# A minibinder interface on Pedobacter endonuclease V

The binder covered a mixed surface of endonuclease V from an unclassified Pedobacter: an aromatic patch, neighbouring acidic side chains, a strand edge, and loops rich in lysine and arginine. The 67-residue minibinder met it mainly through its second helix and the long loop that follows.

Target sequence: MKLIIDVAYQNNEAKVVGGFFEDWSDDVVFKQSSKIVENVQDYVSGEFYKRELPCILEFLKDVPLDEIELLIIDGFIYLDDERKYGLGAYLYDSLDKKIPIIGAAKSRFYSNTKYVEEVFRGESKKPLYVSAIGIELPEAALLIANMYGKYRLPNLIKEVDTETKNTWIIQ

Starting binder: MTEEEKELLKEYARELRANVGKDAMNTRALEHEIENFVRKYGLPEYKGGTEDEDFDEWAKRILKALE

All structures and effects were computed, not measured, with each effect drawn from a comparison of predicted interfaces. Every step edited the best design so far, called the template, and was compared with it.

## The aromatic patch and the Ser124 loop

In step 1, the predicted outcome of Met25Glu was a large improvement in engagement of the target. On helix 2, methionine had rested against target Phe48, Tyr49, Leu79 and Leu87. Glutamate lay against Gly46, Glu47, Phe48 and Leu79 and hydrogen-bonded to the backbone of Phe48 and Tyr49. Those residues sit at the start of a target helix, where exposed amide groups probably welcomed a carboxylate. Although binder Arg28 lost its salt bridge to target Asp6, this design became the template.

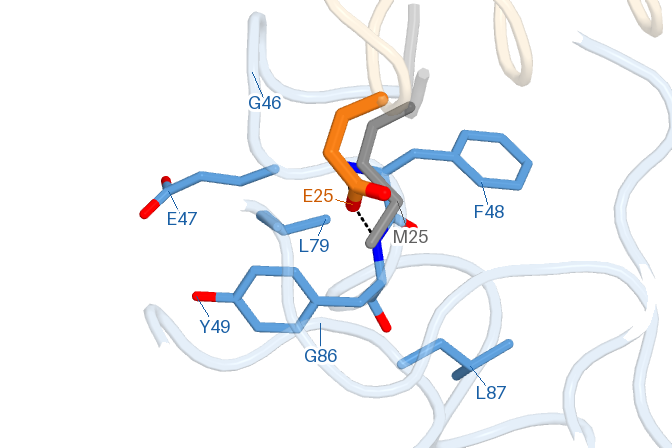
Met25Glu beside target Phe48, Tyr49 and Leu79, with the old side chain in gray, the new one in orange and target residues in blue. These views use one predicted model apiece and draw its polar contacts as dashes; the discussion ignores those that don't recur across predictions.

Step 2 tried Asp52Glu in the binder's long loop, and the target was predicted to be held more weakly. Both acids hydrogen-bonded to target Ser124 and the Lys125 backbone. Glutamate added a bond to the Lys126 backbone but no longer nestled against that residue, so the shorter side chain may have fitted better. The edit was dropped.

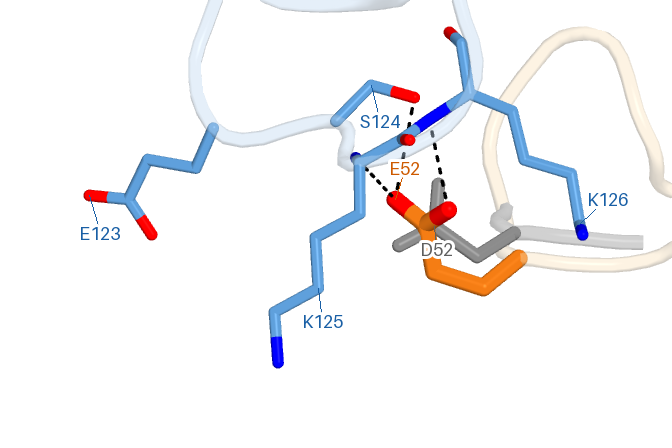
Asp52Glu beside target Ser124, Lys125 and Lys126.

When step 3 combined Ala29Phe with Asp52Glu, predicted binding went up. Glu52 behaved as before and had been unfavorable alone, which pointed to Phe29 as the source of the gain. Like alanine, it faced target Tyr43 and Phe48 from helix 2, but its ring presumably covered more of their aromatic surface. Binder Asn26 lost a hydrogen bond to target Ser45, while binder Asp54 settled against target Lys126. Both edits entered the template.

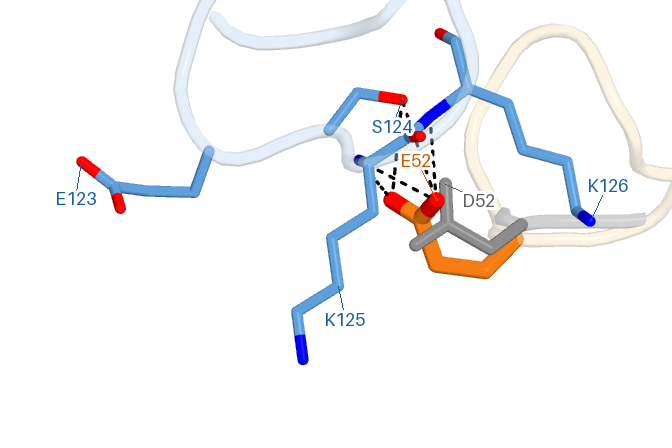
Asp52Glu with target residues Glu123 through Lys126.

## Helix 2 and the long loop

Step 4 evaluated Asn26His, Glu31Arg, Arg39Lys and Lys40Gln, all on helix 2, and this binder was predicted to bind about as strongly as the template. His26 kept a hydrogen bond to target Tyr43. Arg31 turned a repulsion from target Asp74 into a salt bridge, but turned the bridge to target Lys106 into a repulsion. Lys39 lost arginine's bond to the target Tyr9 backbone and only grazed Lys165 and Trp168, while Gln40 made no lasting contact. Gains and losses may have cancelled, and the template stayed.

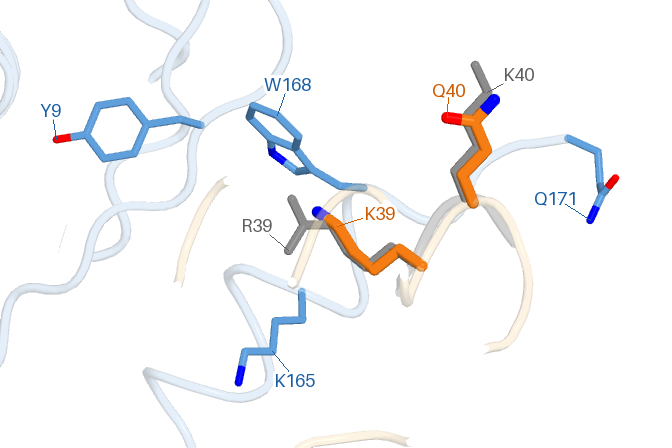
Arg39Lys and Lys40Gln near target Tyr9, Lys165, Trp168 and Gln171.

With Ala24Phe, Asn36Asp, Gly49Asn and Glu52Asp in step 5, the modelled complex seemed more tightly bound. On helix 2, Phe24 extended alanine's contact with target Phe76 and Phe109 to Gly75 and Ala105, while Asp36 traded a bond to the target Tyr9 backbone for contact with Gln10. In the loop, Asn49 kept glycine's backbone bond to target Leu153 and added hydrogen bonds to Lys106 and Asp161, as suits an amide that both donates and accepts. Asp52 regained its close fit against target Lys126. No single edit could be credited, and all four joined the template.

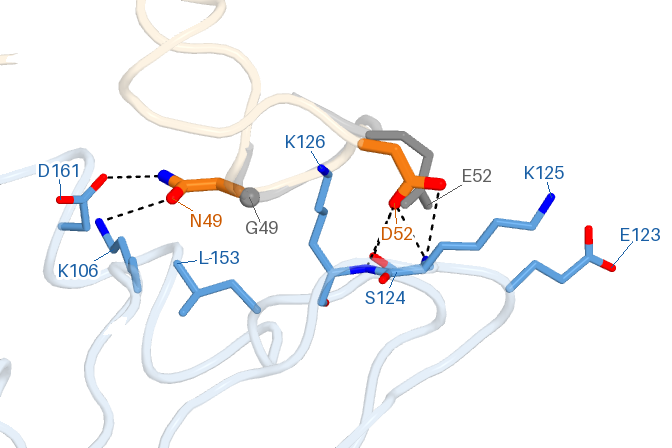
Glu52Asp and Gly49Asn among target Lys106, Ser124, Lys126, Leu153 and Asp161.

In step 6, the binder was changed by Val20Leu, Phe24Leu, Glu25Gln and Gly48Ser, and a large predicted impairment followed. The variant could not be placed reliably on the target, so its contacts offered no explanation. In the template, Val20 had only brushed target Tyr110, Phe24 and Glu25 had occupied the aromatic patch, and the Gly48 backbone had bonded to target Arg152. The edits were discarded.

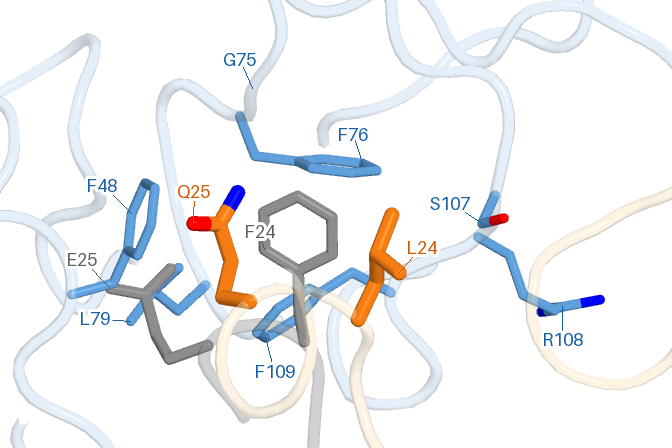
Glu25Gln and Phe24Leu near target Phe48, Phe76, Leu79 and Phe109.

For step 7, the predicted result of Glu25Met and Glu35Tyr was a large loss. Methionine touched only target Phe48 and could not reproduce glutamate's bonds to the backbone. Farther along helix 2, Tyr35 leaned on target Lys165 where glutamate had formed a salt bridge, and binder Arg39 lost its hold on target Tyr9 and Lys165. Both edits removed an acid from a complementary site, which probably explained the decline. Neither was kept.

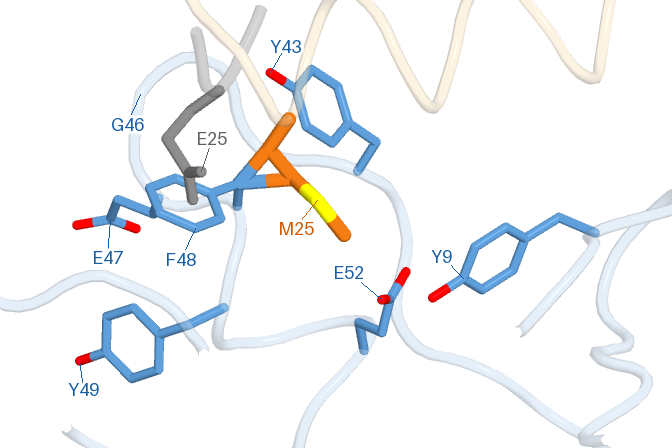
Glu25Met near target Gly46, Glu47, Phe48 and Tyr49.

Step 8 made the loop reversions Asn49Gly and Asp52Glu, and the target was expected to be held less tightly. Glycine kept the backbone bond to target Leu153 but had no side chain to reach Lys106 and Asp161, and binder Thr50 lost contact with target Lys158. Glu52 retained aspartate's contacts this time. Because Asp52Glu had already been unfavorable alone, the cost of removing Asn49 could not be separated. The template was retained.

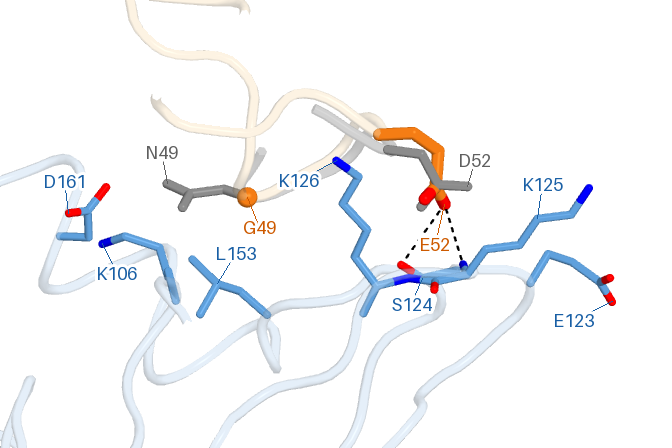
Asp52Glu and Asn49Gly with target Lys106, Ser124, Lys126, Leu153 and Asp161.

## The strand edge and the centre of helix 2

When Asp36Asn and Lys47Ser were made in step 9, predicted binding stayed about level. Asn36 exchanged aspartate's contact with target Gln10 for a hydrogen bond to the backbone of Tyr9, apparently an even trade along this strand. At binder loop position 47, neither lysine nor serine engaged the target consistently. The edits were not carried forward.

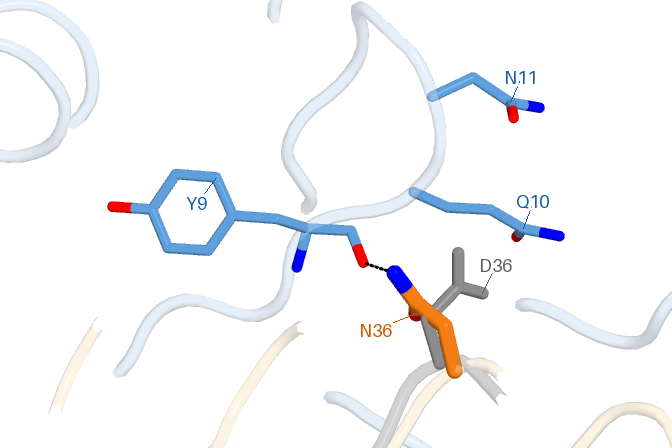
Asp36Asn beside target Tyr9, Gln10 and Asn11.

Step 10 tested Phe24Leu, Glu25Gln, Asn26Glu and Glu33Val, and the binder was predicted to bind far more weakly than the template. Leu24 kept target Phe76 and Phe109 and reached Leu79, but lost Gly75 and Ala105. Gln25 still bonded to the target Phe48 backbone, though not to that of Tyr49. Glu26 hydrogen-bonded to target Tyr43, as asparagine had, and also to Ser45, while Val33 gave up the salt bridge to target Arg51. Several of these losses could have contributed, and the set was rejected.

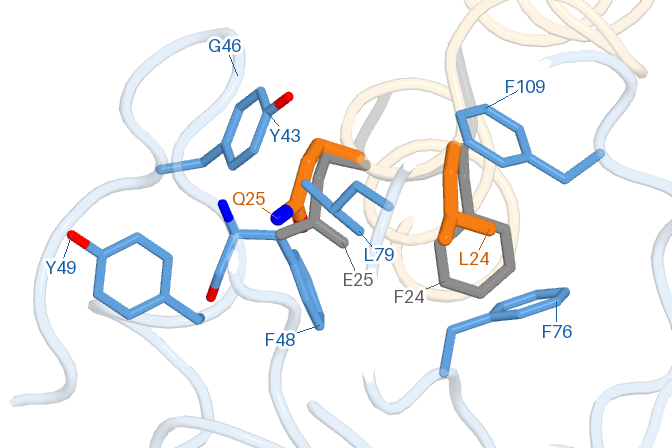
Glu25Gln and Phe24Leu against target Phe48, Tyr49, Phe76 and Phe109.

With Asn26Thr, Thr27Tyr, Arg28Trp and Glu31Tyr in step 11, the predicted complex appeared much more loosely bound. Thr26 lost the hydrogen bonds to target Tyr43, while Tyr27 made fuller contact with target Ser107 than threonine had. Trp28 lay against target Phe48 and Asp74 but lacked arginine's salt bridge to Glu52 and its bond to the Asp74 backbone. Tyr31 removed the repulsion from Asp74 yet made only glancing contacts. Aromatic bulk seemed a poor substitute for polar pairing here, and the template stood.

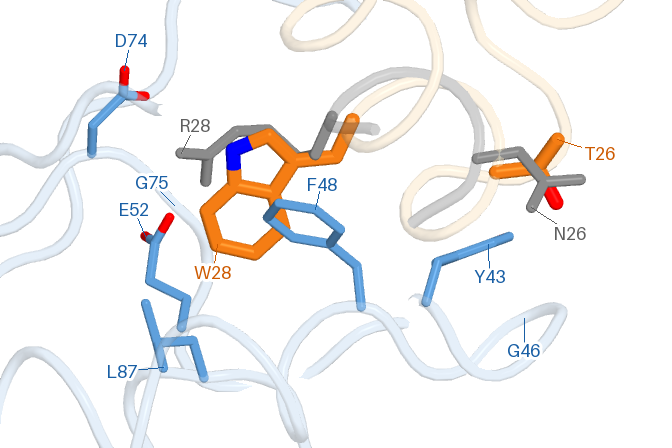
Arg28Trp and Asn26Thr near target Tyr43, Phe48, Glu52 and Asp74.

Step 12 introduced Asp36Asn and Glu67Gln, with essentially no net effect on predicted binding. Asn36 again left target Gln10 to bond with the Tyr9 backbone, while binder Arg39 lost its own bond to that backbone. The binder's last residue had no stable contact in either form. Position 36 thus appeared to tolerate both acid and amide, and the template was unchanged.

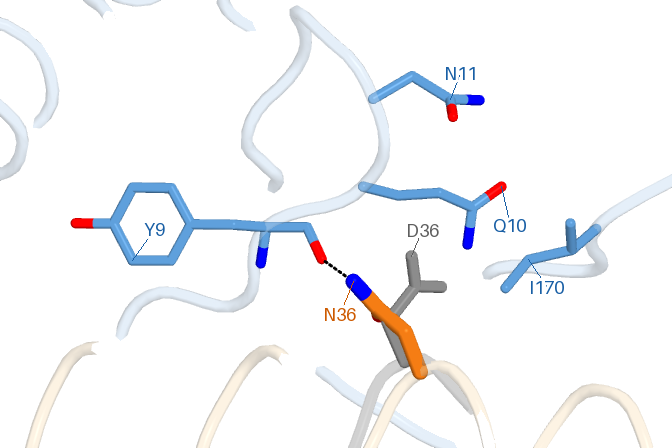
Asp36Asn with target Tyr9, Gln10, Asn11 and Ile170.

## The basic loops and the aromatic patch

In step 13, the computed outcome of Gly48Glu and Asp54Ile, both in the long loop, was a large loss of engagement. No dependable bound arrangement emerged. In the template, the Gly48 backbone had bonded to target Arg152, and Asp54 had formed a salt bridge with target Lys126. Isoleucine could not supply that charge, and the loop may have needed glycine's flexibility, but neither cause was isolated. Both edits were dropped.

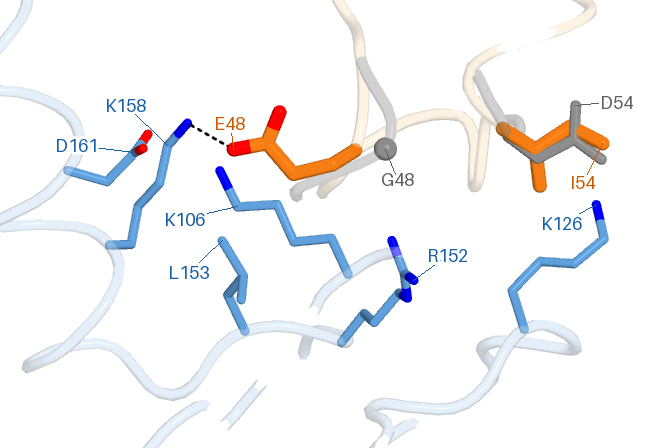
Gly48Glu and Asp54Ile near target Lys126, Arg152 and Leu153.

Step 14 applied Phe24His, Phe29Tyr, Tyr46Lys and Asp54Ser, and the target was predicted to be held far more weakly. The variant's position was too uncertain to read new contacts. The edits made both rings at the aromatic patch more polar and replaced loop side chains that had paired with target Arg152 and Lys126. Lys46 might also have been repelled by Arg152. None was adopted.

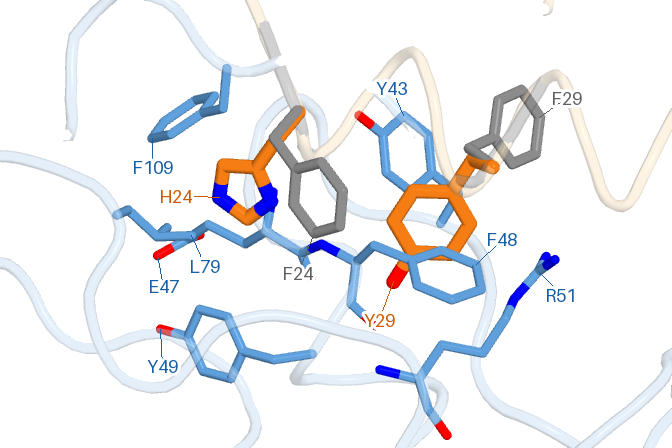
Phe24His and Phe29Tyr, laid onto the earlier design's pose, near target Tyr43, Phe48 and Phe109.

When step 15 brought in Gly21Ala, Phe29Tyr, Arg39Ser and Asp52Leu, predicted binding fell sharply. Again the binder had no trustworthy placement, leaving the cause unresolved. In the template, Gly21, just before helix 2, had paired backbone to backbone with target Arg108 and Tyr110, and Phe29 had covered Tyr43, Phe48 and Arg51. Serine was probably too short to replace Arg39 at target Tyr9 and Lys165, and leucine lacked a polar group for target Ser124. The template was kept.

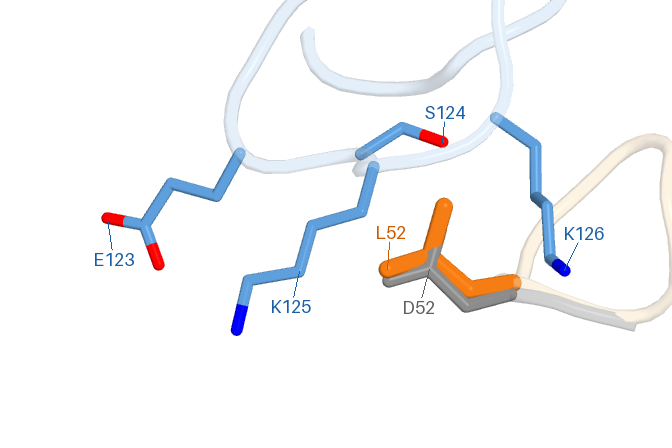
Asp52Leu, laid onto the earlier design's pose, beside target Ser124, Lys125 and Lys126.

Step 16 evaluated Glu25Asn alone, and predicted binding was far weaker than the template's. Asparagine hydrogen-bonded to target Tyr43 and the backbone of Gly46 and Phe48, but lost the Tyr49 backbone bond and the contacts with Glu47 and Leu79. Methionine and glutamine had also missed that Tyr49 bond, suggesting that the start of this helix needed glutamate's charge as well as its reach. Glu25 remained.

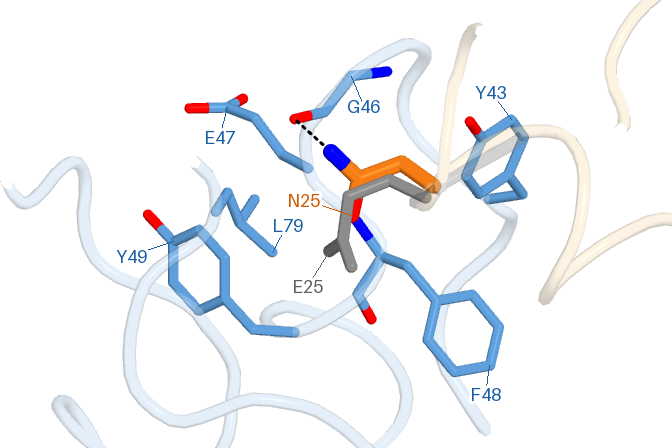
Glu25Asn among target Tyr43, Gly46, Phe48, Tyr49 and Leu79.

With Phe24Tyr, Glu25Arg, Asn49Gln and Phe55Gly in step 17, the modelled complex seemed far more loosely bound. It had no reliable geometry, so any explanation was tentative. Tyr24 added a hydroxyl at a largely nonpolar site, and Arg25 reversed the charge facing the start of the target helix. Gln49 lengthened the side chain that had linked target Lys106 and Asp161, and Gly55 removed the helix 3 ring that had rested on target Lys106 and Ser107. These edits were set aside.

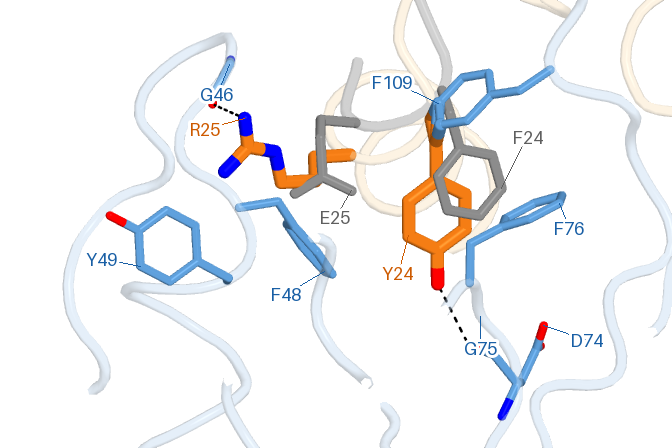
Glu25Arg and Phe24Tyr near target Phe48, Tyr49, Phe76 and Phe109.

## What the target favored

The best design was the template from step 5, predicted to bind far better than the start and with a confidently modelled interface. It carried Ala24Phe, Met25Glu, Ala29Phe, Asn36Asp and Gly49Asn.

Final binder: MTEEEKELLKEYARELRANVGKDFENTRFLEHEIEDFVRKYGLPEYKGNTEDEDFDEWAKRILKALE

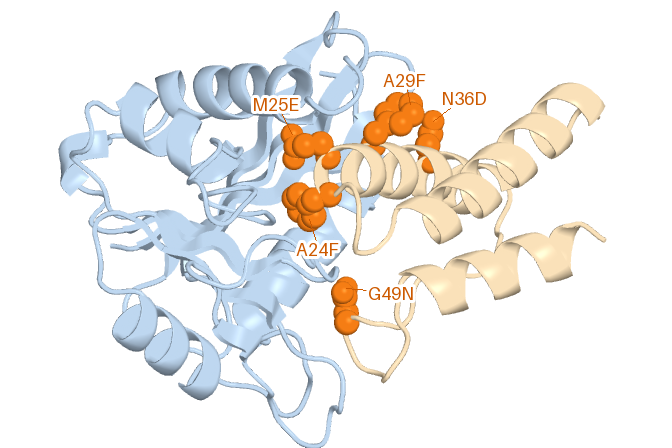
The final complex, with the target in pale blue, the binder in pale orange and side chains that differ from the start as orange spheres.

The predictions most clearly favored glutamate at binder position 25, bonded to the backbone of target Phe48 and Tyr49. They also favored phenylalanine at 29 against target Tyr43 and Phe48, and aspartate over glutamate at 52 beside target Ser124. Support for binder Phe24 against target Phe76 and Phe109, and for binder Asn49 between target Lys106 and Asp161, came only from combined edits.

Grouped edits likewise suggested keeping the binder's charged residues opposite their target partners: Arg28 with Glu52, Glu33 with Arg51, Glu35 with Lys165 and Asp54 with Lys126. Binder positions 36, 47 and 67 tolerated the polar swaps tried. The predictions argued against neutral or basic residues at 25 and, less certainly, against trading polar pairs for hydrophobic bulk or adding side chains to binder Gly21 and Gly48, whose backbones bonded directly to the target.